User: What surface does this 83-residue minibinder cover on its target, a DUF6879 domain-containing protein from Actinomycetes?

Target: MEPITYREFQDALRSVKRAWHLELRDTYKVTYEKAPIARWRNGEPEDFAFLEEWLSFVREVTDRGLAVERLRLVTLPHTEYTQWSLFVAEQNVAAGEDVRYLPIREPLGVALPAEDCWLLDDDRLILSLFAPDGEAGGFAREEDPELIAEYRAVRDALWPMGISHSEYVTR

Starting binder: MEKEERKFSPEELYIFLKLALNERKAEKNGGKRTPMPKKDKEAARKVLDKLGEEMEKGELDFSEENKEAYEEYKKILEKIEKQ

Predicted starting complex, target first:
């Protein structure tokens, strides 16, 4: 397992046909999201400039036909962060992400892994590093075949159960 | 303003992930632990000892979640070292 840069992460996504992203936390502590969340909380306008680098990258890769998929596990009632992220995710969908939500219910039929990930095709695993308090800390490439198989099983079980963003926000 | 918040570095988070994955694999294998490479054990010990010293000094503000995780990782490393 090796740490990788954001550029190395982007290059890995450029080289695959499917990038599946699993988000396990109800709340993340991301420095550049603090001001946007405060604007949303106060009912202020949002231009999404904080997200444009990511959205531009997503448009690049999805325009080439790469599948960018995102599954977010959420609790009910939604945390403030989840409420804000539902608002923001329309931008991700418009850029070409397939964004889905799965309310955590007992049982899910599969044991959840400990870490957020990007599973690339069927055989490359990148783990997202977060501090215990939710602070973002980068990416690590993981090569253990047993762990890759575990995440693949989680994807195959959970992805079909996810509710699309467009359906989820109309409920 | 009192104390500066203590955020974990990417290297520290990477060490924590190695410890957590070793512990998870041991749990799946009925408590049988995969040996951690010597370099990784030494790096993990160095990281945890530094954090313990920083917590004793009290000059930086650790979140409650990060304090709890530090204690958990310390216990995991102790198990790894006792193999």
């Amino acid at each position: 397992m090796e740490p990788i840069t954001y550029r190395e992460f982007q290059d890995a996504l450029r080289s695959v046909k499917r990038a599946w992203h699993l988000e396990l936390r109800d709340t993340y502590k991301v420095t550049y999201e603090k001001a946007p969340i405060a604007r949303w909380r106060n009912g202020e306008p949002e231009d999404f400039a904080f997200l444009e680098e990511w959205l531009s990258f997503v448009r690049e890769v999805t325009d080439r036909g790469l599948a960018v998929e995102r599954l977010r596990l959420v609790t009910l009632p939604h945390t403030e962060y989840t409420q804000w992220s539902l608002f923001v995710a329309e931008q991700n969908v418009a850029a070409g992400e397939d964004v889905r939500y799965l309310p955590i219910r007992e049982p899910l039929g599969v044991a959840l892994p400990a870490e957020d990930c990007w599973l690339l095709d069927d055989d490359r695993l990148i783990l997202s590093l977060f501090a215990p308090d939710g602070e973002a800390g980068g990416f690590a490439r993981e090569e253990d075949p047993e762990l890759i198989a575990e995440y693949r099983a989680v994807r195959d079980a959970l992805w079909p159960m996810g509710i699309s963003h467009s359906e989820y926000v109309t409920r | 303003m009192e104390k500066e918040e203590r955020k974990f570095s990417p290297e520290e988070l990477y060490i924590f992930l190695k410890l957590a994955l070793n512990e998870r694999k041991a749990e799946k294998n009925g408590g049988k632990r995969t040996p951690m490479p010597k370099k990784d054990k030494e790096a993990a010990r160095k990281v945890l000892d530094k954090l313990g010293e920083e917590m004793e000094k009290g000059e930086l503000d650790f979140s409650e979640e990060n304090k709890e995780a530090y204690e958990e990782y310390k216990k995991i490393l102790e198990k790894i070292e006792k193999q």

Advisor: It covers the target's strand residues Leu127 and Leu129, the N-terminus, nearby loops, and a helix bearing Glu146 and Glu150. The binder's helix 1 makes most of the contacts, while its opening loop and helix 3 meet the target loop around Pro132 and Asp133. All structures and binding outcomes here are predictions, with no measurements behind them.

User: What's the verdict on the first step, A69G?

Advisor: Favourable: predicted binding improves greatly, making this the running best. In helix 3, Ala69 rests against target Pro132, whereas glycine only grazes it, and binder Phe8 gains contact with target Ala131. Losing the methyl group may let the target loop settle closer.

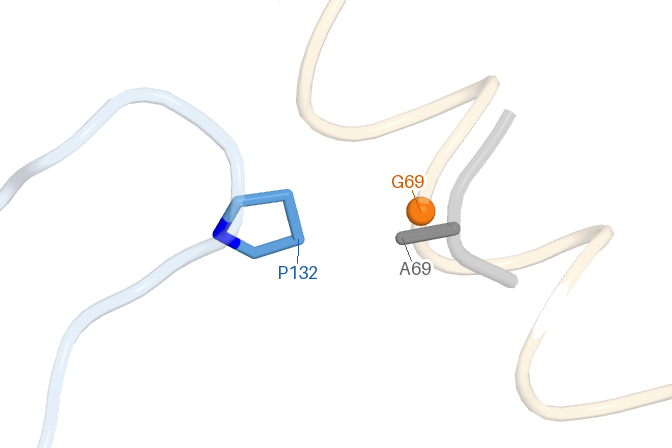
A69G beside target Pro132, with the old side chain gray, the new residue orange and the target blue. Throughout, dashed lines are the polar contacts of just the one model drawn; the text follows the consensus of the predictions, so the two can differ.

User: Does R24F improve binding to the target?

Advisor: No, it's predicted to be roughly neutral, so Arg24 stays. This helix 1 position trades a salt bridge with target Glu150 for wider packing, including target Leu112, Leu147 and Tyr151. Binder Leu13 loses some contacts too, so gains and losses may cancel.

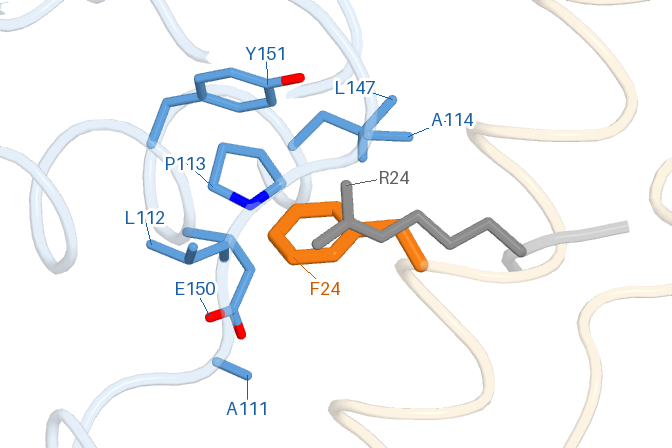
R24F among target Leu112, Pro113, Leu147, Glu150 and Tyr151.

User: Classify G69S as affinity-enhancing, affinity-reducing, or neutral.

Advisor: Strongly affinity-reducing in the prediction, with no reliable placement of the binder. Serine and alanine both fare worse than glycine, which suggests there is little room beside target Pro132.

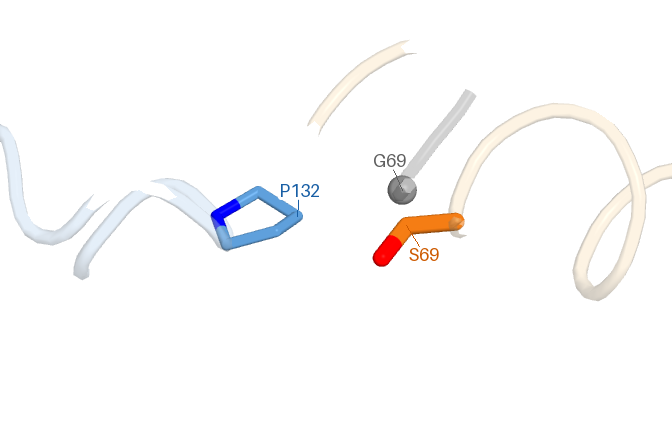
G69S next to target Pro132.

User: What's the verdict on K28R?

Advisor: Unfavourable, with weaker predicted binding. Either residue forms a salt bridge from helix 1 to target Glu150, so the contacts don't explain the drop.

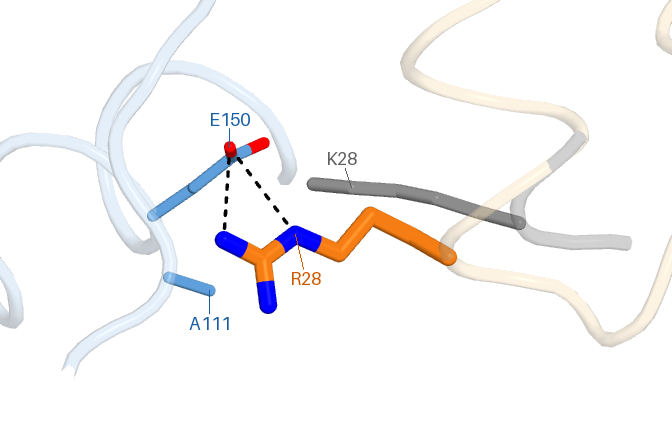
K28R with target Ala111 and Glu150.

User: Does K18R improve binding?

Advisor: No, modelled binding is about the same, and Lys18 stays. Both side chains lie against target Met1 from helix 1, probably using their long hydrocarbon stems.

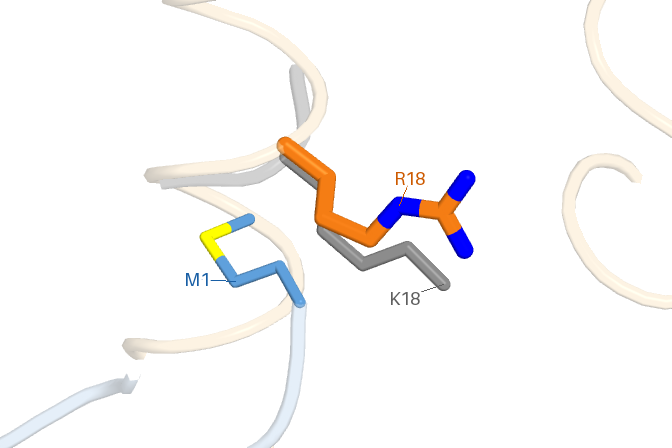
K18R beside target Met1.

User: How would you classify L13N?

Advisor: Affinity-reducing, by a large computed margin. Leu13 in helix 1 nestles against target Leu129, Phe130, Ala131 and Gly137, while asparagine reaches only Leu129 and Ala131. A polar amide probably suits this greasy patch poorly.

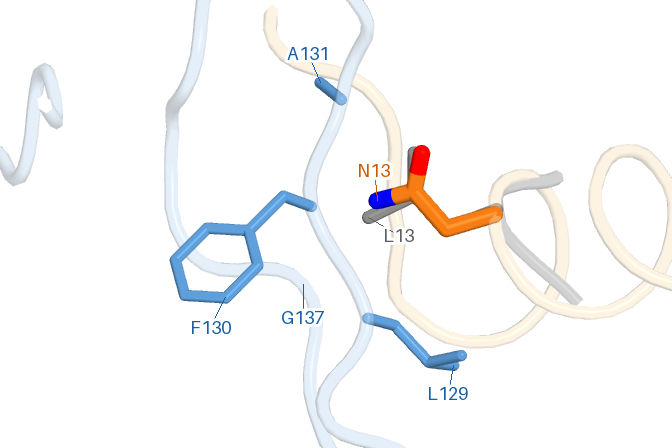
L13N with target Leu129, Phe130, Ala131 and Gly137.

User: What's the verdict on E5D+K28F?

Advisor: Unfavourable, with much weaker binding expected. In the opening loop, the shorter Asp5 loses a salt bridge to target Lys29 yet remains near the negative charge of target Asp133. Phe28 gives up the bridge to target Glu150 and leans on Ala111 instead. Either loss could matter.

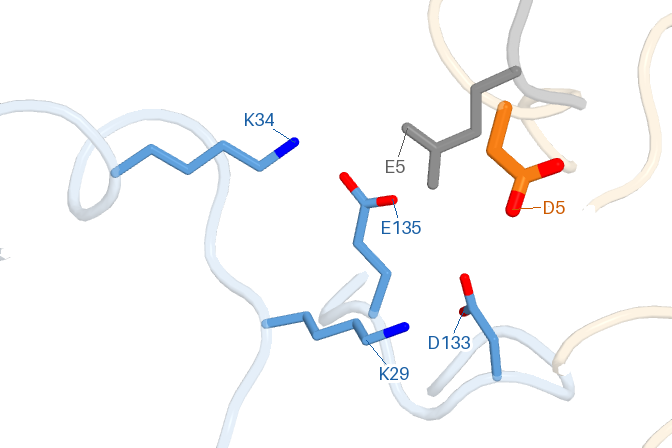
E5D near target Lys29, Asp133 and Glu135.

User: Does K25R improve binding?

Advisor: No, it's computed as roughly neutral and isn't kept. Lys25 in helix 1 only brushes target Asp144 and Glu146. Arginine forms a salt bridge with Asp144, but binder Glu5 loses its own with target Lys29, perhaps offsetting the gain.

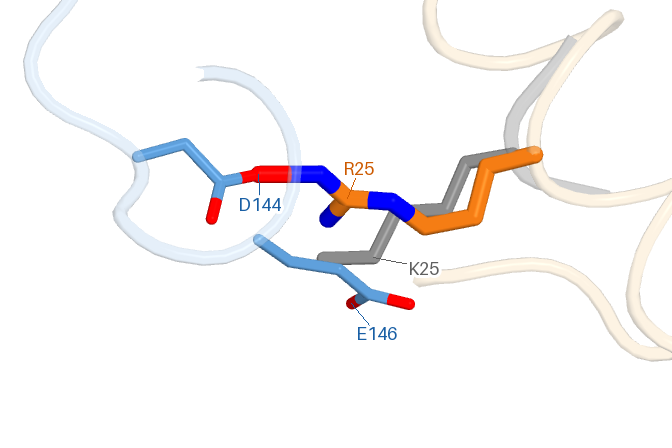
K25R with target Asp144 and Glu146.

User: Which class does K18Y fall into?

Advisor: Affinity-reducing, with a large predicted loss. Lysine lies along target Met1, but tyrosine hardly reaches it. Since arginine is tolerated, the position seems to prefer a flexible, positive side chain to a rigid ring.

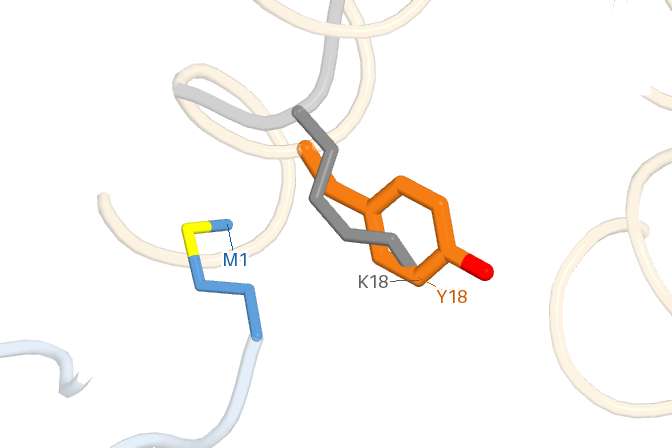
K18Y beside target Met1.

User: What's the verdict on K18F+R24V?

Advisor: Unfavourable: predicted binding falls sharply. The mutations remove the lysine that meets target Met1 and the arginine that pairs with target Glu150. No dependable bound arrangement emerges, so the new contacts are unknown, though another ring at position 18 is a plausible liability.

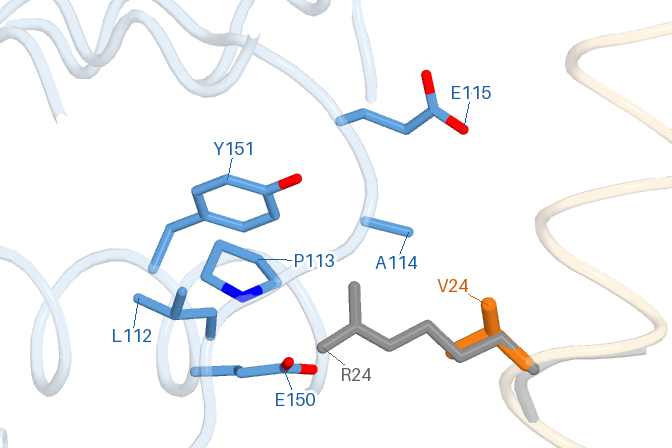
R24V laid onto the earlier design's pose, near target Pro113, Ala114 and Glu150.

User: Does E5D+N66H improve binding?

Advisor: No, it makes modelled binding far worse and leaves the binder's position uncertain. In the running best, Glu5 pairs with target Lys29, and Asn66 in helix 3 hydrogen-bonds to the backbone and side chain of target Asp133. Disturbing either could contribute.

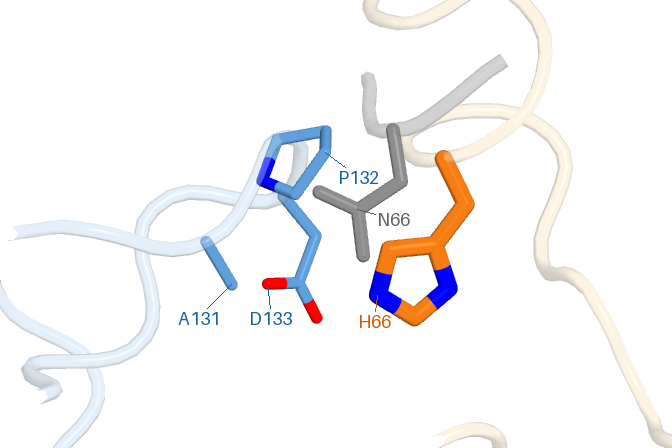
N66H with target Ala131, Pro132 and Asp133.

User: Classify the Y14L+N66Q variant.

Advisor: Affinity-enhancing in the prediction, and it becomes the running best. In helix 1, Leu14 still touches target Met1 but gives up tyrosine's hydrogen bond to that backbone and its contacts with target Glu2 and Pro3. Gln66 rests on target Asp133 without the old hydrogen bonds. Meanwhile, binder Pro10 and Phe16 gain contacts with target Pro3 and Pro132, respectively. Better overall seating may outweigh the lost bonds, but neither mutation can be credited alone.

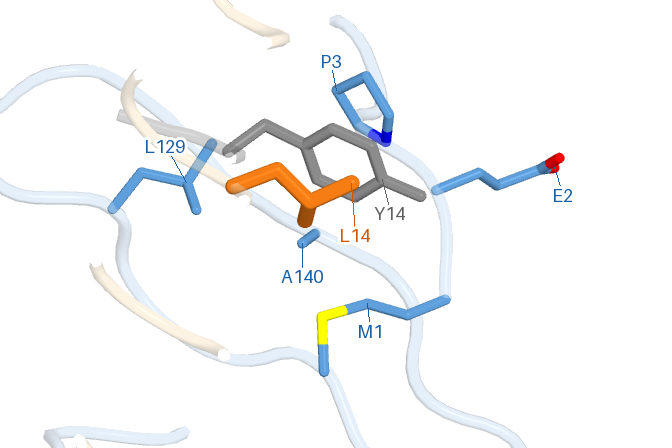
Y14L among target Met1, Glu2, Pro3, Leu129 and Ala140.

User: What's the verdict on F8A+L14I?

Advisor: Unfavourable, with far weaker computed binding. Phe8 in the opening loop covers target Ala131 and Pro132, whereas alanine makes no lasting contact. Ile14 reaches target Pro3 and Leu129 as well as Met1, but the binder shifts and its Pro10 leaves Pro3. The missing ring, isoleucine's branching, or both may be responsible.

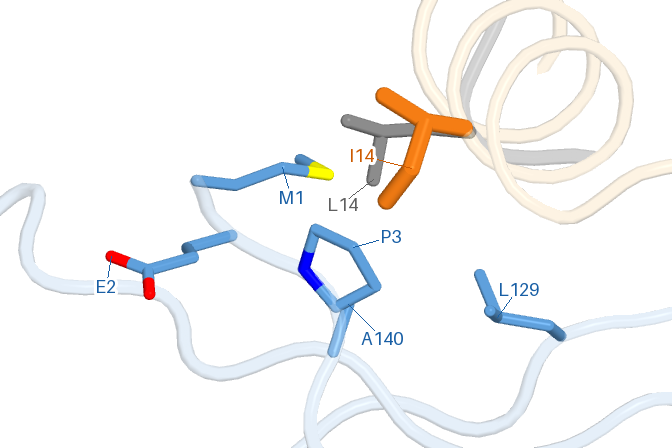
L14I with target Met1, Pro3 and Leu129.

User: Does R24Y+Q66K improve binding?

Advisor: No, binding is predicted to be much worse. In the running best, Arg24 hydrogen-bonds to the backbone of target Leu112 and touches Ala114. The variant sits differently: Tyr24 meets target Leu76 and Pro103, and Lys66 leaves target Asp133 to skim Val110, Ala111 and Pro113. The pair apparently cannot support the earlier fit.

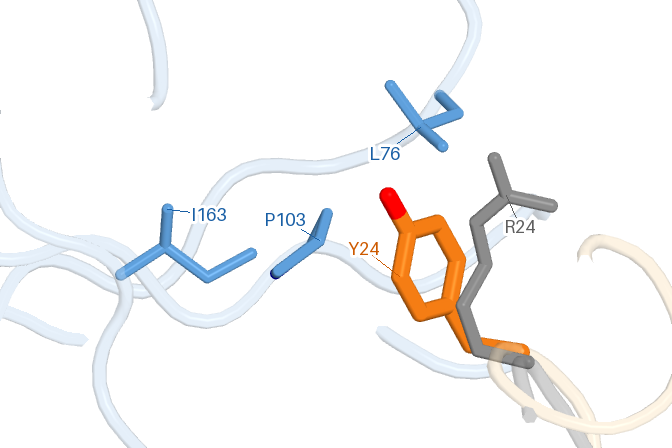
R24Y with target Leu76, Pro103 and Ile163, the old binder laid onto the new pose.

User: How would you classify L13R?

Advisor: Strongly affinity-reducing, as modelled, with no trustworthy bound structure. Leucine sits against target Leu129, Ala131 and Gly137, where burying a long, charged side chain is likely costly. That agrees with the asparagine result.

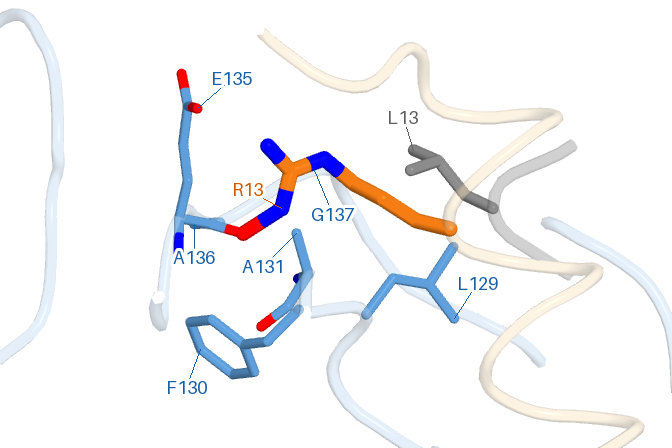
L13R near target Leu129, Ala131 and Gly137.

User: What's the verdict on L17E+L21K?

Advisor: Unfavourable: expected binding drops steeply. Both helix 1 leucines touch target Leu127, and neither replacement does. Glu17 sits near the like charge of target Glu115, while Lys21 leaves target Leu147 for salt bridges with Glu142 and Asp144. Those bridges apparently cannot make up for the repulsion and lost hydrophobic packing.

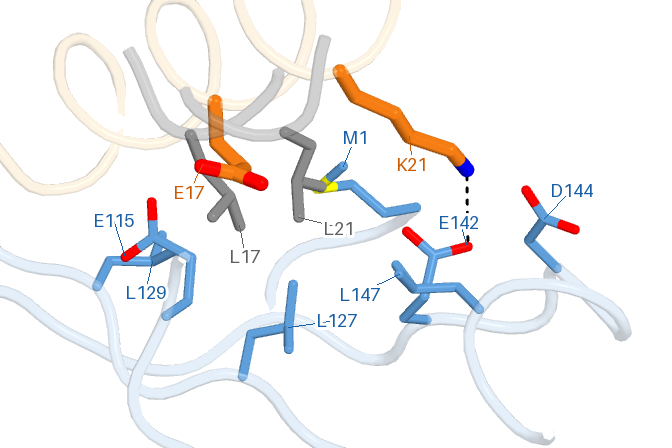
L17E+L21K among target Glu115, Leu127, Glu142, Asp144 and Leu147.

User: Does A20K improve binding?

Advisor: Yes, predicted binding improves, and this becomes the running best. Ala20 in helix 1 scarcely reaches target Ala114. Lysine hydrogen-bonds to that residue's backbone and forms a salt bridge with target Glu115, gains that seem to outweigh the nearby positive charge of target Arg25.

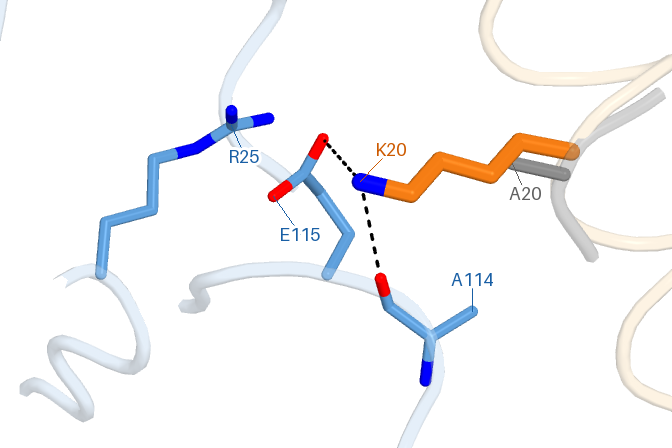
A20K with target Arg25, Ala114 and Glu115.

User: Classify the L13S+K28Y variant.

Advisor: Affinity-reducing, by a wide predicted margin, and the binder finds no convincing placement. The step removes both the leucine against target Leu129 and the lysine paired with target Glu150. Earlier polar replacements make Ser13 a suspect, but the two effects aren't separated.

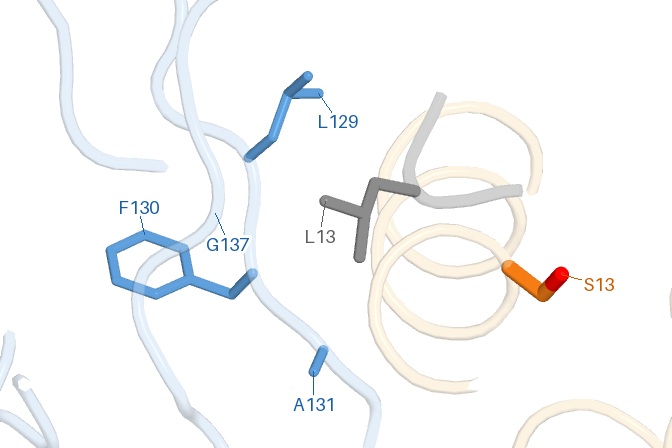
L13S laid onto the earlier design's pose, with target Leu129, Phe130, Ala131 and Gly137.

User: Which design is best overall?

Advisor: The one carrying Y14L+A20K+N66Q+A69G. Its predicted binding is far better than the starting design's, and its interface is modelled with confidence.

Final binder: MEKEERKFSPEELLIFLKLKLNERKAEKNGGKRTPMPKKDKEAARKVLDKLGEEMEKGELDFSEEQKEGYEEYKKILEKIEKQ

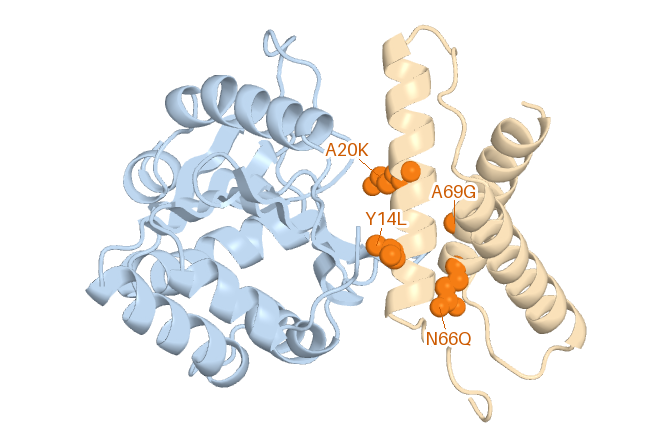
The final complex, with the target pale blue, the binder pale orange and the side chains changed by Y14L+A20K+N66Q+A69G as orange spheres.

User: What does this target want from a binder?

Advisor: The predictions favour a hydrophobic centre on helix 1, with Leu13, Leu17 and Leu21 covering target Leu127, Leu129, Ala131 and Leu147. Around it they favour long, positive side chains: Lys20 for target Glu115, Lys28 rather than arginine for target Glu150, and lysine or arginine at position 18 against target Met1. Binder positions 24 and 25 allow some freedom, accepting phenylalanine and arginine, respectively.

Beside target Pro132, the preferred arrangement is glycine at binder position 69, with the rings of Phe8, Phe16 and Tyr73 against the proline. Binder Leu14 and Gln66, facing target Met1 and Asp133, are supported only as a pair.

The predictions argue against polar or charged residues in the hydrophobic centre, a ring at position 18, and even a small side chain at position 69. An added salt bridge looks most useful where the existing packing survives.